Designing an antibody against a DUF2158 domain-containing protein

How can an antibody grip a surface where greasy and charged side chains lie side by side? Covering the first kind is favorable, but covering the second strips away water that the binder has to replace with polar partners. That is the problem posed by the β-strands of this target, an acidic DUF2158 domain-containing protein from Pseudomonadota. Every structure and outcome here is computed from a predicted interface, and none is measured.

Target sequence: MDLKPGDIVMLKSGGQAMTVAEAGEDSAVCLWMGEEGDLFRETLPLAVLDSIAVEVDDEDDNDDLDEDEQTKVA

Starting antibody Fv: VH: EVQLVESGGGLVQPGGSLRLSCAASGFESEFYFIHWVRQAPGKGLEWLGEIFAGDGLTDYADSVKGRFTISADTSKNTAYLQMNSLRAEDTAVYYCAREGLDDDSFALDYWGQGTLVTVSS VL: DIQMTQSPSSLSASVGDRVTITCRASQDIISRLAWYQQKPGKAPKLLIYSADTLQSGVPSRFSGSGSGTDFTLTISSLQPEDFATYYCQQNKYSKNTFGQGTKVEIK

Co-folded model of the target and the binder:
């Protein structure tokens, strides 16, 4: 998994999305907002991270209802 | 070489507003946190807030939340501190500083020289 | 907010003395603790990060130790240029906070 600043990740166990601020060989500095709006950062091993949502999405012409919403954070 | 230069300090009346600038050079501020820290005359350092310039995420000390706003313009490599509803106790030297992310430091590795804000009638 | 308490608030010492300054956090900050030196009229300068790691260019007479809630900055042999005020800062939790400072004065 090659991460770059600005990439969006989450823990493999789930939880909120986090923004990568810096990526190293085995770890990344990840940013997130706490429930009270506090801004946190922590270095996390790449082994516990998954990247999430890489596409922005399309318009709708939609009649479809879609169950696959994806979130992109920039 | 990494440098930070604050500007915009001066004399202002109570209730007034002032915008400080933190011009960065020698690094891409988009990938770093920039912090604002002040020091009242004869007093210690007081952390005011921070911004991750690339995505505009901010946080503030409770003492200034609602009155001060931090922003950044990455095309100018500059962060700003907008100060509103100024009071005499806001008189201080205002510093900006960069947070190092390398080696998990999270410490303020480079500081500007400071700019003086005086709030007085 | 997490409170950072330094001891002592000030001290007087002679060149060559060993100086020890402590910093206590109100909550466990693991090792997310930095030390800064500030001389009159100047901006602070980073000395130590991650509790015990010396910033590049800082003389080896400076050292840091501790983890959890109790931290120490030591200057092994005080030099004339070390008379300054020293601050600790936690950076584990949001709303980074500084200790109140320790002024080291010449005796």
């Amino acid at each position: 998994m090659d991460l770059k600043p600005g990439d969006i990740v989450m823990l493999k166990s789930g939880g909120q999305a986090m923004t990568v601020a810096e990526a190293g060989e085995d770890s990344a500095v990840c940013l997130w907002m706490g429930e009270e709006g506090d801004l946190f950062r922590e270095t996390l091993p790449l082994a516990v991270l998954d990247s999430i949502a890489v596409e922005v999405d399309d318009e709708d012409d939609n009649d479809d209802l879609d169950e696959d919403e994806q979130t992109k954070v920039a | 070489e990494v440098q930070l230069v604050e500007s915009g300090g001066g004399l202002v009346q109570p209730g007034g507003s002032l915008r400080l600038s933190c011009a960065a050079s020698g690094f891409e501020s988009e990938f770093y946190f920039i912090h604002w820290v002040r020091q009242a005359p004869g007093k210690g350092l007081e952390w005011l807030g921070e911004i991750f310039a690339g995505d505009g995420l901010t946080d503030y000390a409770d003492s200034v939340k609602g009155r001060f706003t931090i922003s950044a313009d990455t095309s100018k490599n500059t962060a700003y501190l907008q100060m509103n509803s100024l009071r005499a106790e806001d008189t201080a030297v205002y510093y900006c500083a960069r947070e190092g992310l390398d080696d998990d430091s999270f410490a303020l590795d480079y500081w500007g020289q400071g700019t003086l804000v005086t709030v007085s009638s | 907010d997490i409170q950072m308490t330094q001891s002592p608030s000030s001290l007087s010492a002679s060149v060559g003395d060993r100086v020890t300054i402590t910093c206590r956090a109100s909550q466990d900050i693991i090792s997310r603790l930095a030390w800064y030196q500030q001389k009159p009229g100047k901006a602070p300068k980073l000395l130590i990060y991650s509790a015990d790691t010396l910033q590049s260019g800082v003389p080896s007479r400076f050292s840091g130790s501790g983890s959890g809630t109790d931290f120490t900055l030591t200057i092994s042999s005080l030099q004339p240029e070390d008379f300054a005020t020293y601050y600790c800062q936690q950076n584990k939790y949001s709303k980074n906070t500084f200790g109140q400072g320790t002024k080291v004065e010449i005796k």

Binder residues carry the prefix VH or VL and are numbered sequentially along each chain, without a standard antibody scheme. Residues with no such prefix belong to the target. Each mutant is made from, and compared with, the template, meaning the best design so far. At first this is the starting Fv, which has no reliably predicted placement on the target.

Mutant 1. VL K95→M exchanges a CDR-L3 lysine, with no assignable contacts, for an uncharged chain of similar length. Is it predicted to strengthen or weaken the complex? Result: It does neither, and the template stays. The placement is still uncertain, so little can be learned about this position.

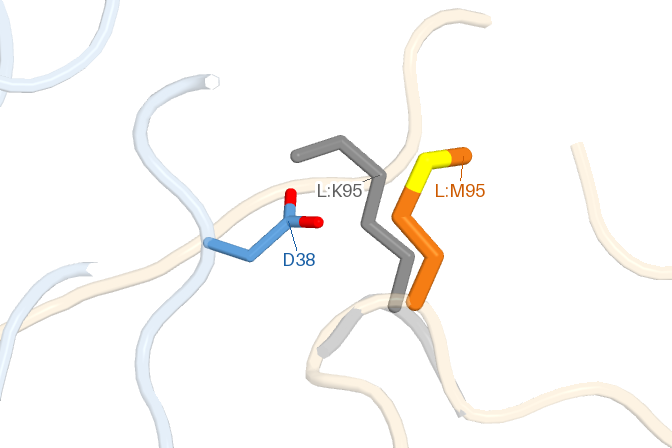
VL K95→M near target D38, with the old binder laid onto the new pose; close-ups show the old side chain in gray, the new one in orange and target residues in blue. Here and below, any dashes link polar atoms that lie close in one sampled model; the discussion ignores those that don't recur across predictions.

Mutant 2. VL Y93→F removes a hydroxyl from a CDR-L3 ring whose partners are unknown. Is predicted binding better afterward, or not? Result: Not better; it is about unchanged, and the template stays. The antibody still finds no definite position.

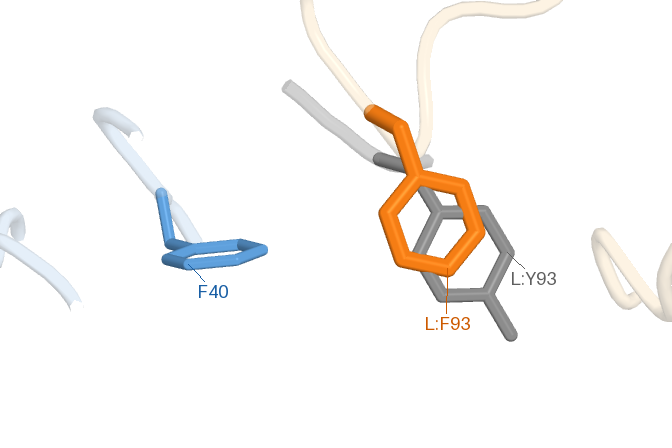
VL Y93→F, shown with target F40.

Mutant 3. VH F31→Y + VH D102→P adds a hydroxyl in CDR-H1 and puts proline in place of a CDR-H3 acid. Neither original residue has dependable contacts. Does this mutant outperform the template in predicted binding? Result: No, it underperforms and is dropped. With both placements uncertain, contacts cannot explain the loss or assign it to either replacement.

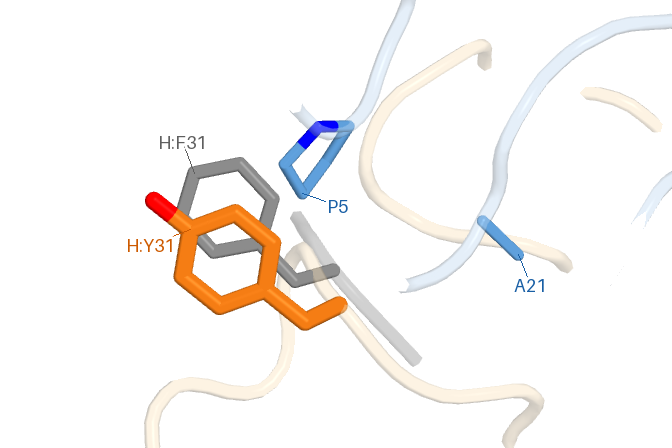
VH F31→Y, shown with target P5 and A21.

Mutant 4. VH F33→L + VH D55→K shrinks a CDR-H1 side chain and reverses a charge in CDR-H2, again at positions without known partners. Does the pair do anything to predicted binding? Result: Yes, it strengthens it, and this becomes the template. A credible pose appears, with VH L33 grazing target L31, L39 and R41, and VH K55 resting against G6 and T19. Lysine may suit an acidic target, and leucine may ease crowding, but their contributions cannot be separated.

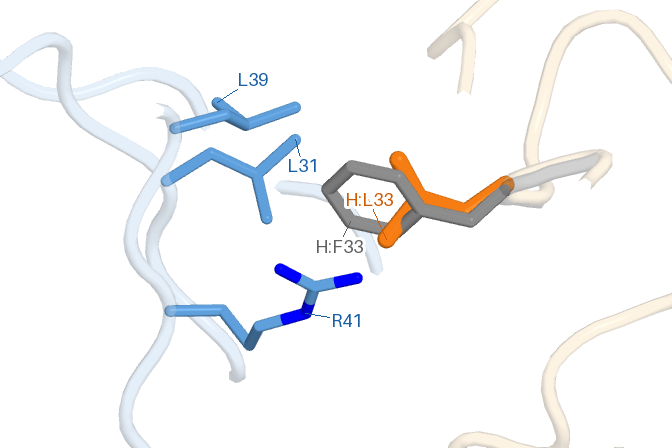
VH F33→L with target L31, L39 and R41, the old binder laid onto the new pose.

Mutant 5. VH L57→I moves the branch point of a CDR-H2 side chain that lies against target L31, M33 and L39. Is that a good or a bad idea for predicted binding? Result: A bad one; predicted binding drops, and the template keeps leucine. The pose becomes uncertain again. Since the two residues are similarly hydrophobic, this patch probably selects for shape as well.

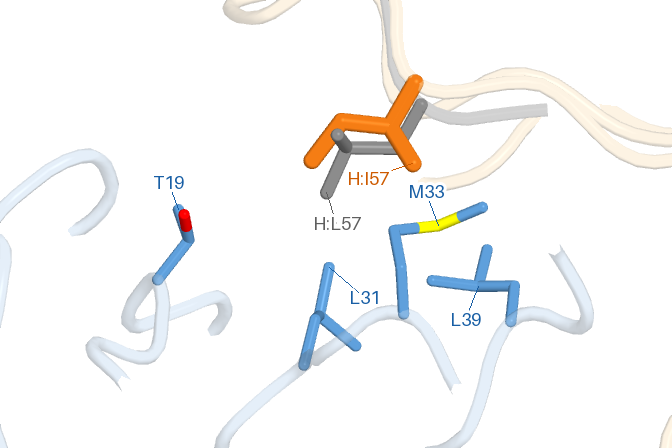
VH L57→I, shown with target T19, L31, M33 and L39.

Mutant 6. VL S94→P replaces a CDR-L3 serine that sits against target D38 and F40. Should we expect binding to stay intact or change? Result: The prediction changes greatly for the better, giving a new template. Proline touches the same residues. Its ring probably offers F40 a better nonpolar surface and may hold the loop in a shape that fits.

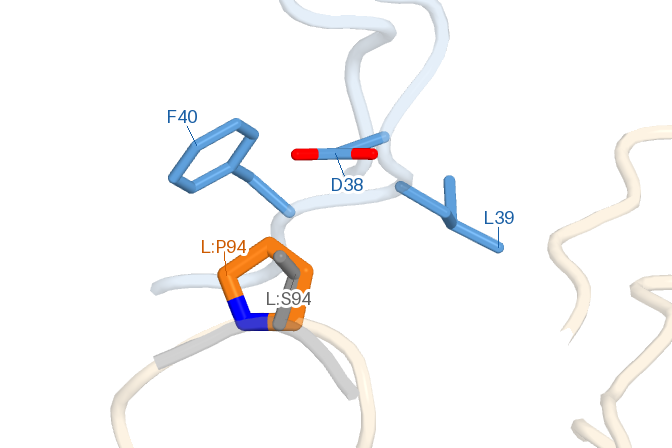
VL S94→P, shown with target D38, L39 and F40.

Mutant 7. VH E50→Q + VH L101→F + VH F106→L alters CDR-H2 and CDR-H3. VH E50 touches target L39 and forms a salt bridge with R41, VH L101 covers A21 and E22, and VH F106 lies against V29 and R41. Is the combination predicted to strengthen or weaken the complex? Result: It weakens it greatly and is discarded. VH F101 adds V29 to its contacts, but VH Q50 retains only L39, and VH L106 just brushes its former partners. Depriving R41 of both a countercharge and an aromatic neighbor is a plausible cause, though no replacement is tested alone.

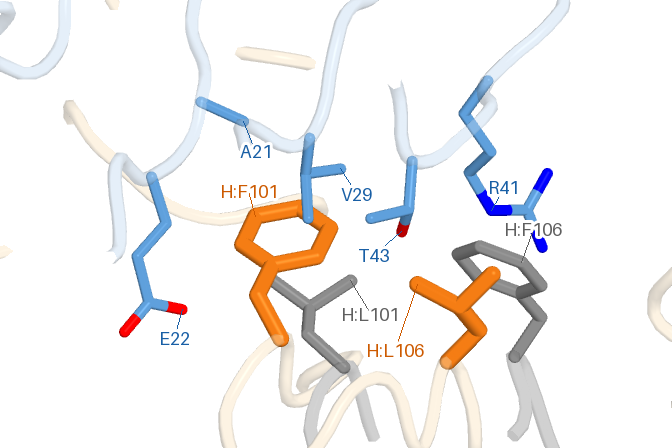
VH L101→F and VH F106→L, shown with target A21, E22, V29, R41 and T43.

Mutant 8. VH G54→D adds an acidic side chain at a CDR-H2 position with no consistent target contact. Is predicted binding better, or not? Result: Better, yes, and the replacement joins the template. VH D54 only skims target G6, but VH F31 now settles against G6 and VH L33 against L31. The benefit therefore seems indirect, perhaps through better seating of the neighboring loops.

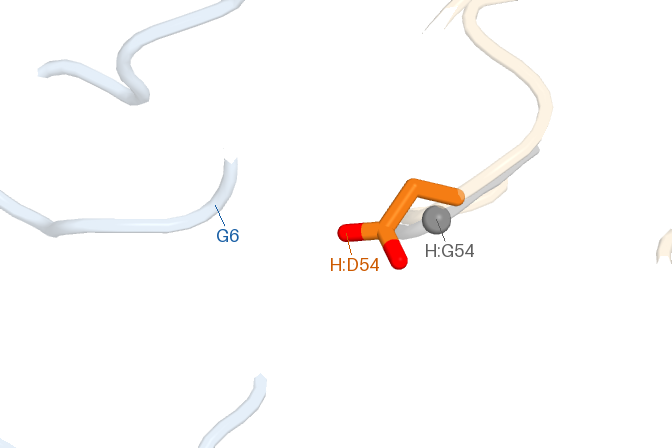
VH G54→D, shown with target G6.

Mutant 9. VH L101→I + VL K92→Y changes a CDR-H3 leucine now touching target A21, E22 and V29, and a CDR-L3 lysine salt-bridged to E42. Does this mutant outperform the template in the prediction? Result: No, it underperforms and is set aside. VH I101 keeps the same partners, whereas VL Y92 makes no lasting contact. The missing charge pair is the visible loss, although the altered branching of VH I101 could also matter.

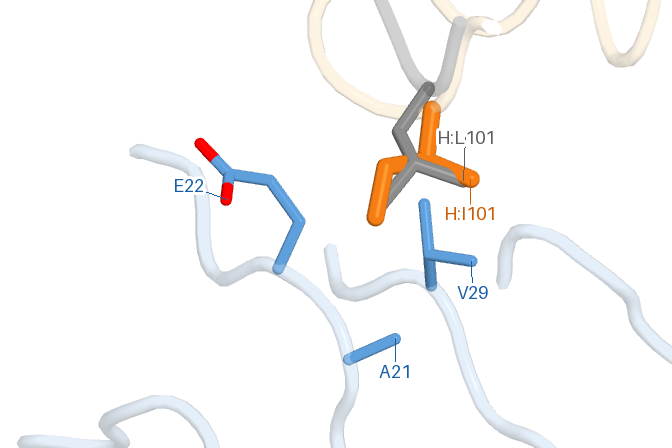
VH L101→I, shown with target A21, E22 and V29.

Mutant 10. VH F52→Y + VH D59→L + VH D104→E changes CDR-H2 and CDR-H3. VH F52 covers target T19, A21 and L31. VH D59 touches the like-charged D38 and also L39, to whose backbone it hydrogen-bonds. VH D104 touches and hydrogen-bonds to T43. Does this set do anything to predicted binding? Result: Yes, it weakens it severely, and the template stays. The pose shifts. VH Y52 moves to L39 as VH F31 leaves G6 for A21 and L31. VH L59 keeps only D38, and VH E104 still touches T43 but hydrogen-bonds to S27. The tyrosine hydroxyl may fit poorly where phenylalanine sat, but any of the replacements could drive the shift.

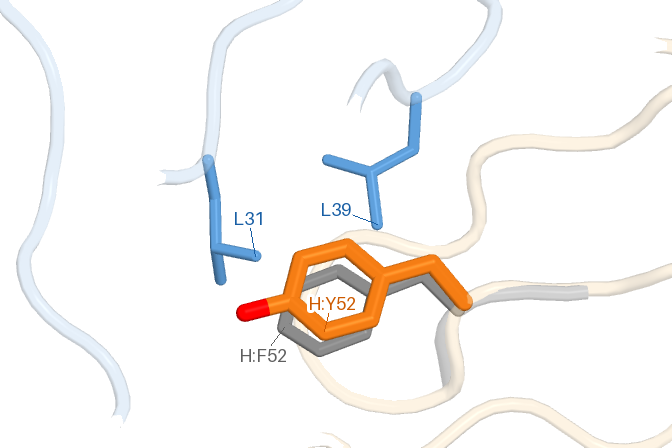
VH F52→Y with target L31 and L39, the old binder laid onto the new pose.

Mutant 11. VH L57→Q puts a polar amide in place of the CDR-H2 leucine on target L31, M33 and L39. Good idea or bad idea for predicted affinity? Result: Bad idea; it falls, and leucine stays. Glutamine reaches M33 and L39 but misses L31. Nearby, VH F52 loses A21 and VH D59 loses its packing with D38 and L39, and new contacts elsewhere, including a hydrogen bond from VL R32 to the R41 backbone, do not compensate. Together with the isoleucine mutant, this suggests a need for both leucine's shape and its nonpolar character.

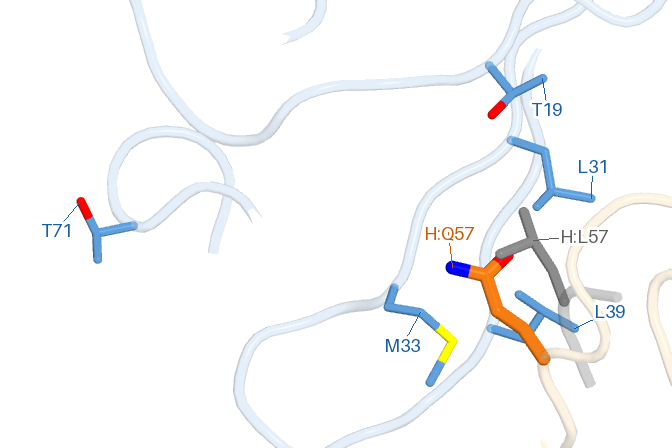
VH L57→Q, shown with target T19, L31, M33, L39 and T71.

Mutant 12. VH F52→S + VH D59→W + VL P94→E replaces the CDR-H2 ring on target T19, A21 and L31, the CDR-H2 aspartate beside D38 and L39, and the CDR-L3 proline now against D38, L39 and F40. Should we expect binding to stay intact or change? Result: The prediction changes greatly for the worse, and the mutant is dropped. No dependable pose survives. Serine could leave a cavity, tryptophan could crowd the strand and glutamate could repel D38, but these remain guesses.

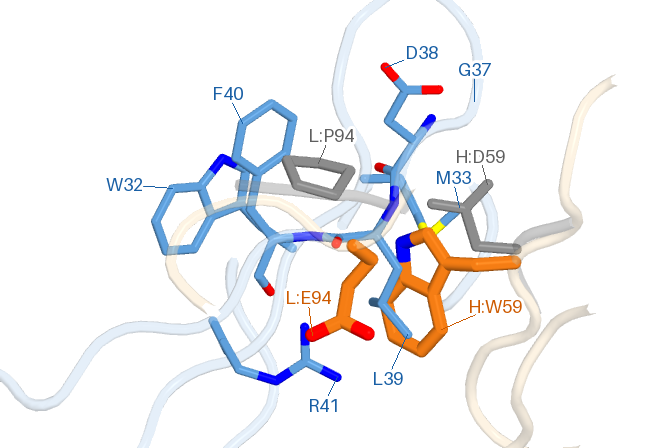
VH D59→W and VL P94→E with target W32, M33, G37, D38, L39, F40 and R41, the mutant laid onto the template's pose.

Mutant 13. VH S29→F + VL I30→S + VL T53→K changes CDR-H1, CDR-L1 and CDR-L2 at positions that do not regularly touch the target. Is the combination predicted to strengthen or weaken the complex? Result: It strengthens it, and all three replacements enter the template. The new residues make no regular contact either. VH K55 gains target I8, while packing is lost between VH L33 and L31, VH E99 and R41, and VH L101 and V29. The contacts do not explain the gain; loop shape or added positive charge might.

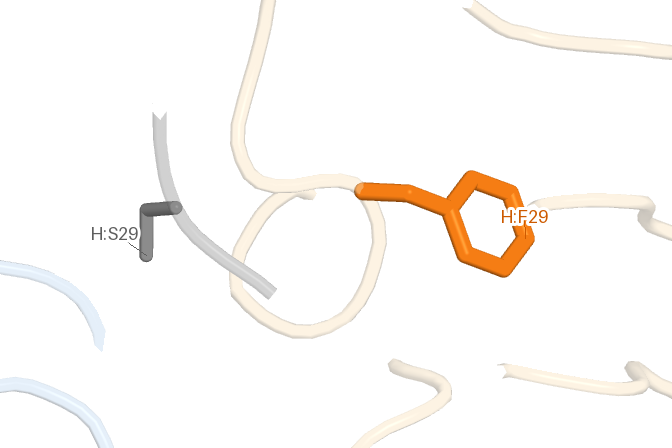
VH S29→F, with the old binder laid onto the new pose and no target residue close enough to draw.

Mutant 14. VL R32→P removes a CDR-L1 arginine that forms a salt bridge with target E42. Is predicted binding better, or not? Result: Not better; it is about unchanged, and the template stays. Proline has no persistent contact, but VL K92 takes up a salt bridge with E42. That glutamate seems able to accept either basic partner.

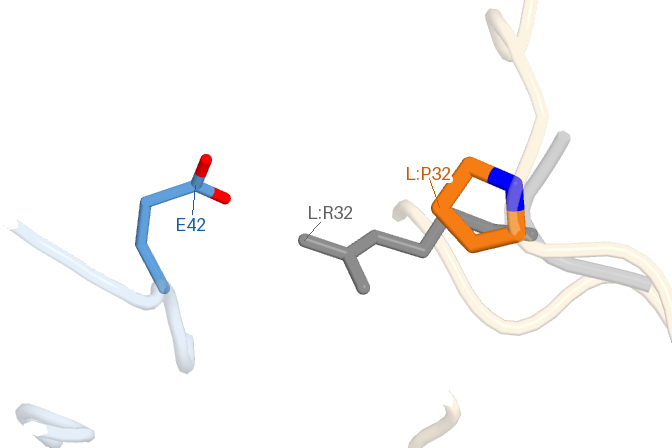
VL R32→P, shown with target E42.

Mutant 15. VH F52→V substitutes a small hydrophobic residue for the CDR-H2 ring spanning target T19, A21 and L31. Does this mutant outperform the template in predicted binding? Result: No, it underperforms by a wide margin and is discarded. Valine reaches only L31, and VH L57 loses its own contact with that residue. This lone replacement shows that the position matters. A broad, nonpolar ring is probably needed, which also fits the losses in the mutants containing tyrosine or serine here.

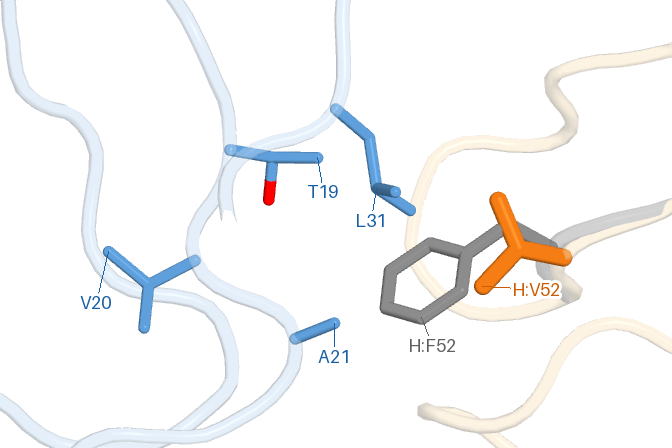
VH F52→V, shown with target T19, V20, A21 and L31.

Mutant 16. VH D59→A trims the CDR-H2 aspartate that touches target D38 and L39 and hydrogen-bonds to the L39 backbone. Does it do anything to predicted binding? Result: Not really; it is neutral, and the template stays. Alanine lightly touches G37 and L39. The salt bridge from VL K95 to D38 disappears, as does the contact of VH F106 with E42. Relief of repulsion from D38 may offset these losses. The earlier mutants with leucine or tryptophan here probably did not suffer merely from losing aspartate.

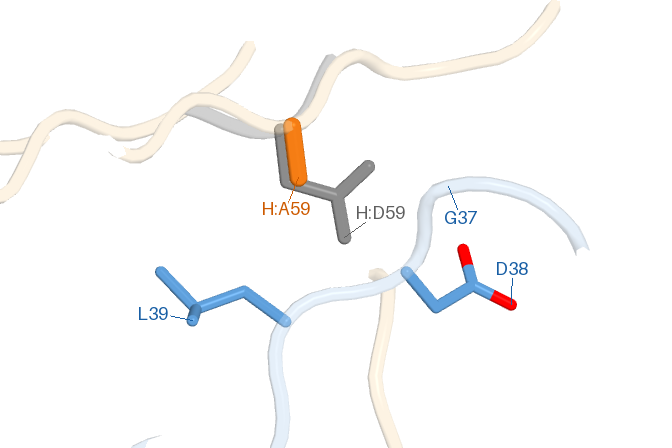
VH D59→A, shown with target G37, D38 and L39.

Mutant 17. VH D104→N neutralizes a CDR-H3 aspartate that hydrogen-bonds to target T43 and lies near the like-charged E42. Good idea or bad idea for binding? Result: Neither; predicted binding holds steady, and the template stays. Asparagine keeps the hydrogen bond and nestles against T43, so the charge appears to matter little.

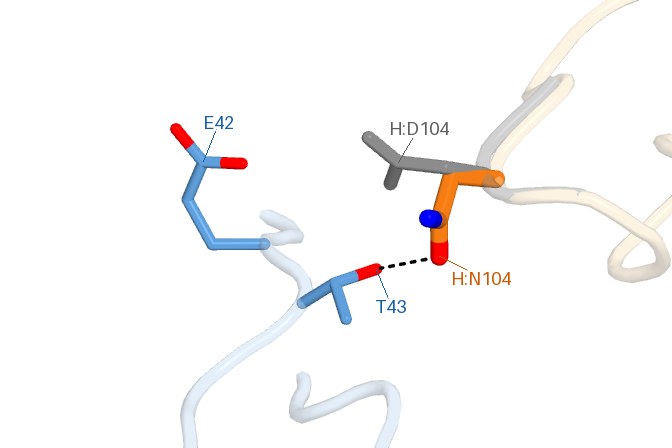
VH D104→N, shown with target E42 and T43.

The best design overall is mutant 13, which carries VH S29→F + VH F33→L + VH G54→D + VH D55→K + VL I30→S + VL T53→K + VL S94→P. It is predicted to bind far better than the starting Fv, with a confidently modelled interface.

Final sequence: VH: EVQLVESGGGLVQPGGSLRLSCAASGFEFEFYLIHWVRQAPGKGLEWLGEIFADKGLTDYADSVKGRFTISADTSKNTAYLQMNSLRAEDTAVYYCAREGLDDDSFALDYWGQGTLVTVSS VL: DIQMTQSPSSLSASVGDRVTITCRASQDISSRLAWYQQKPGKAPKLLIYSADKLQSGVPSRFSGSGSGTDFTLTISSLQPEDFATYYCQQNKYPKNTFGQGTKVEIK

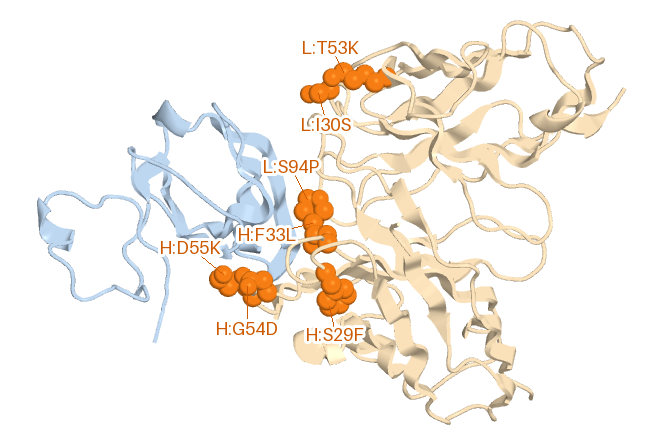
The whole final complex, with the target in pale blue, the binder in pale orange and side chains that differ from the start as orange spheres.

What does this target want from a binder? The predictions favor closely fitted nonpolar cover for its strands: phenylalanine at VH 52 over T19, A21 and L31, leucine at VH 57 over L31, M33 and L39, and proline at VL 94 against D38 and F40. Single replacements support each of these. They also favor aspartate at VH 54, apparently for an indirect effect.

Around this core, the favored model gives the target's charges partners, though the evidence is less direct. Target R41 pairs with VH E50 and VH E99, hydrogen-bonds with VL N96 and lies against VH F106. Target E42 takes a basic residue, VL R32 or VL K92, and D38 pairs with VL K95 in a bridge that may be dispensable. VH K55 hydrogen-bonds to the G6 backbone and touches I8 and T19, while VH F31 covers P5 and G6 and VH L101 covers A21 and E22. There is latitude at VH 59, which accepts alanine, and at VH 104, which accepts asparagine.

The predictions argue against shrinking the VH 52 ring, putting a β-branched or polar residue at VH 57 and, more tentatively, stripping R41 of its acidic and aromatic neighbors together.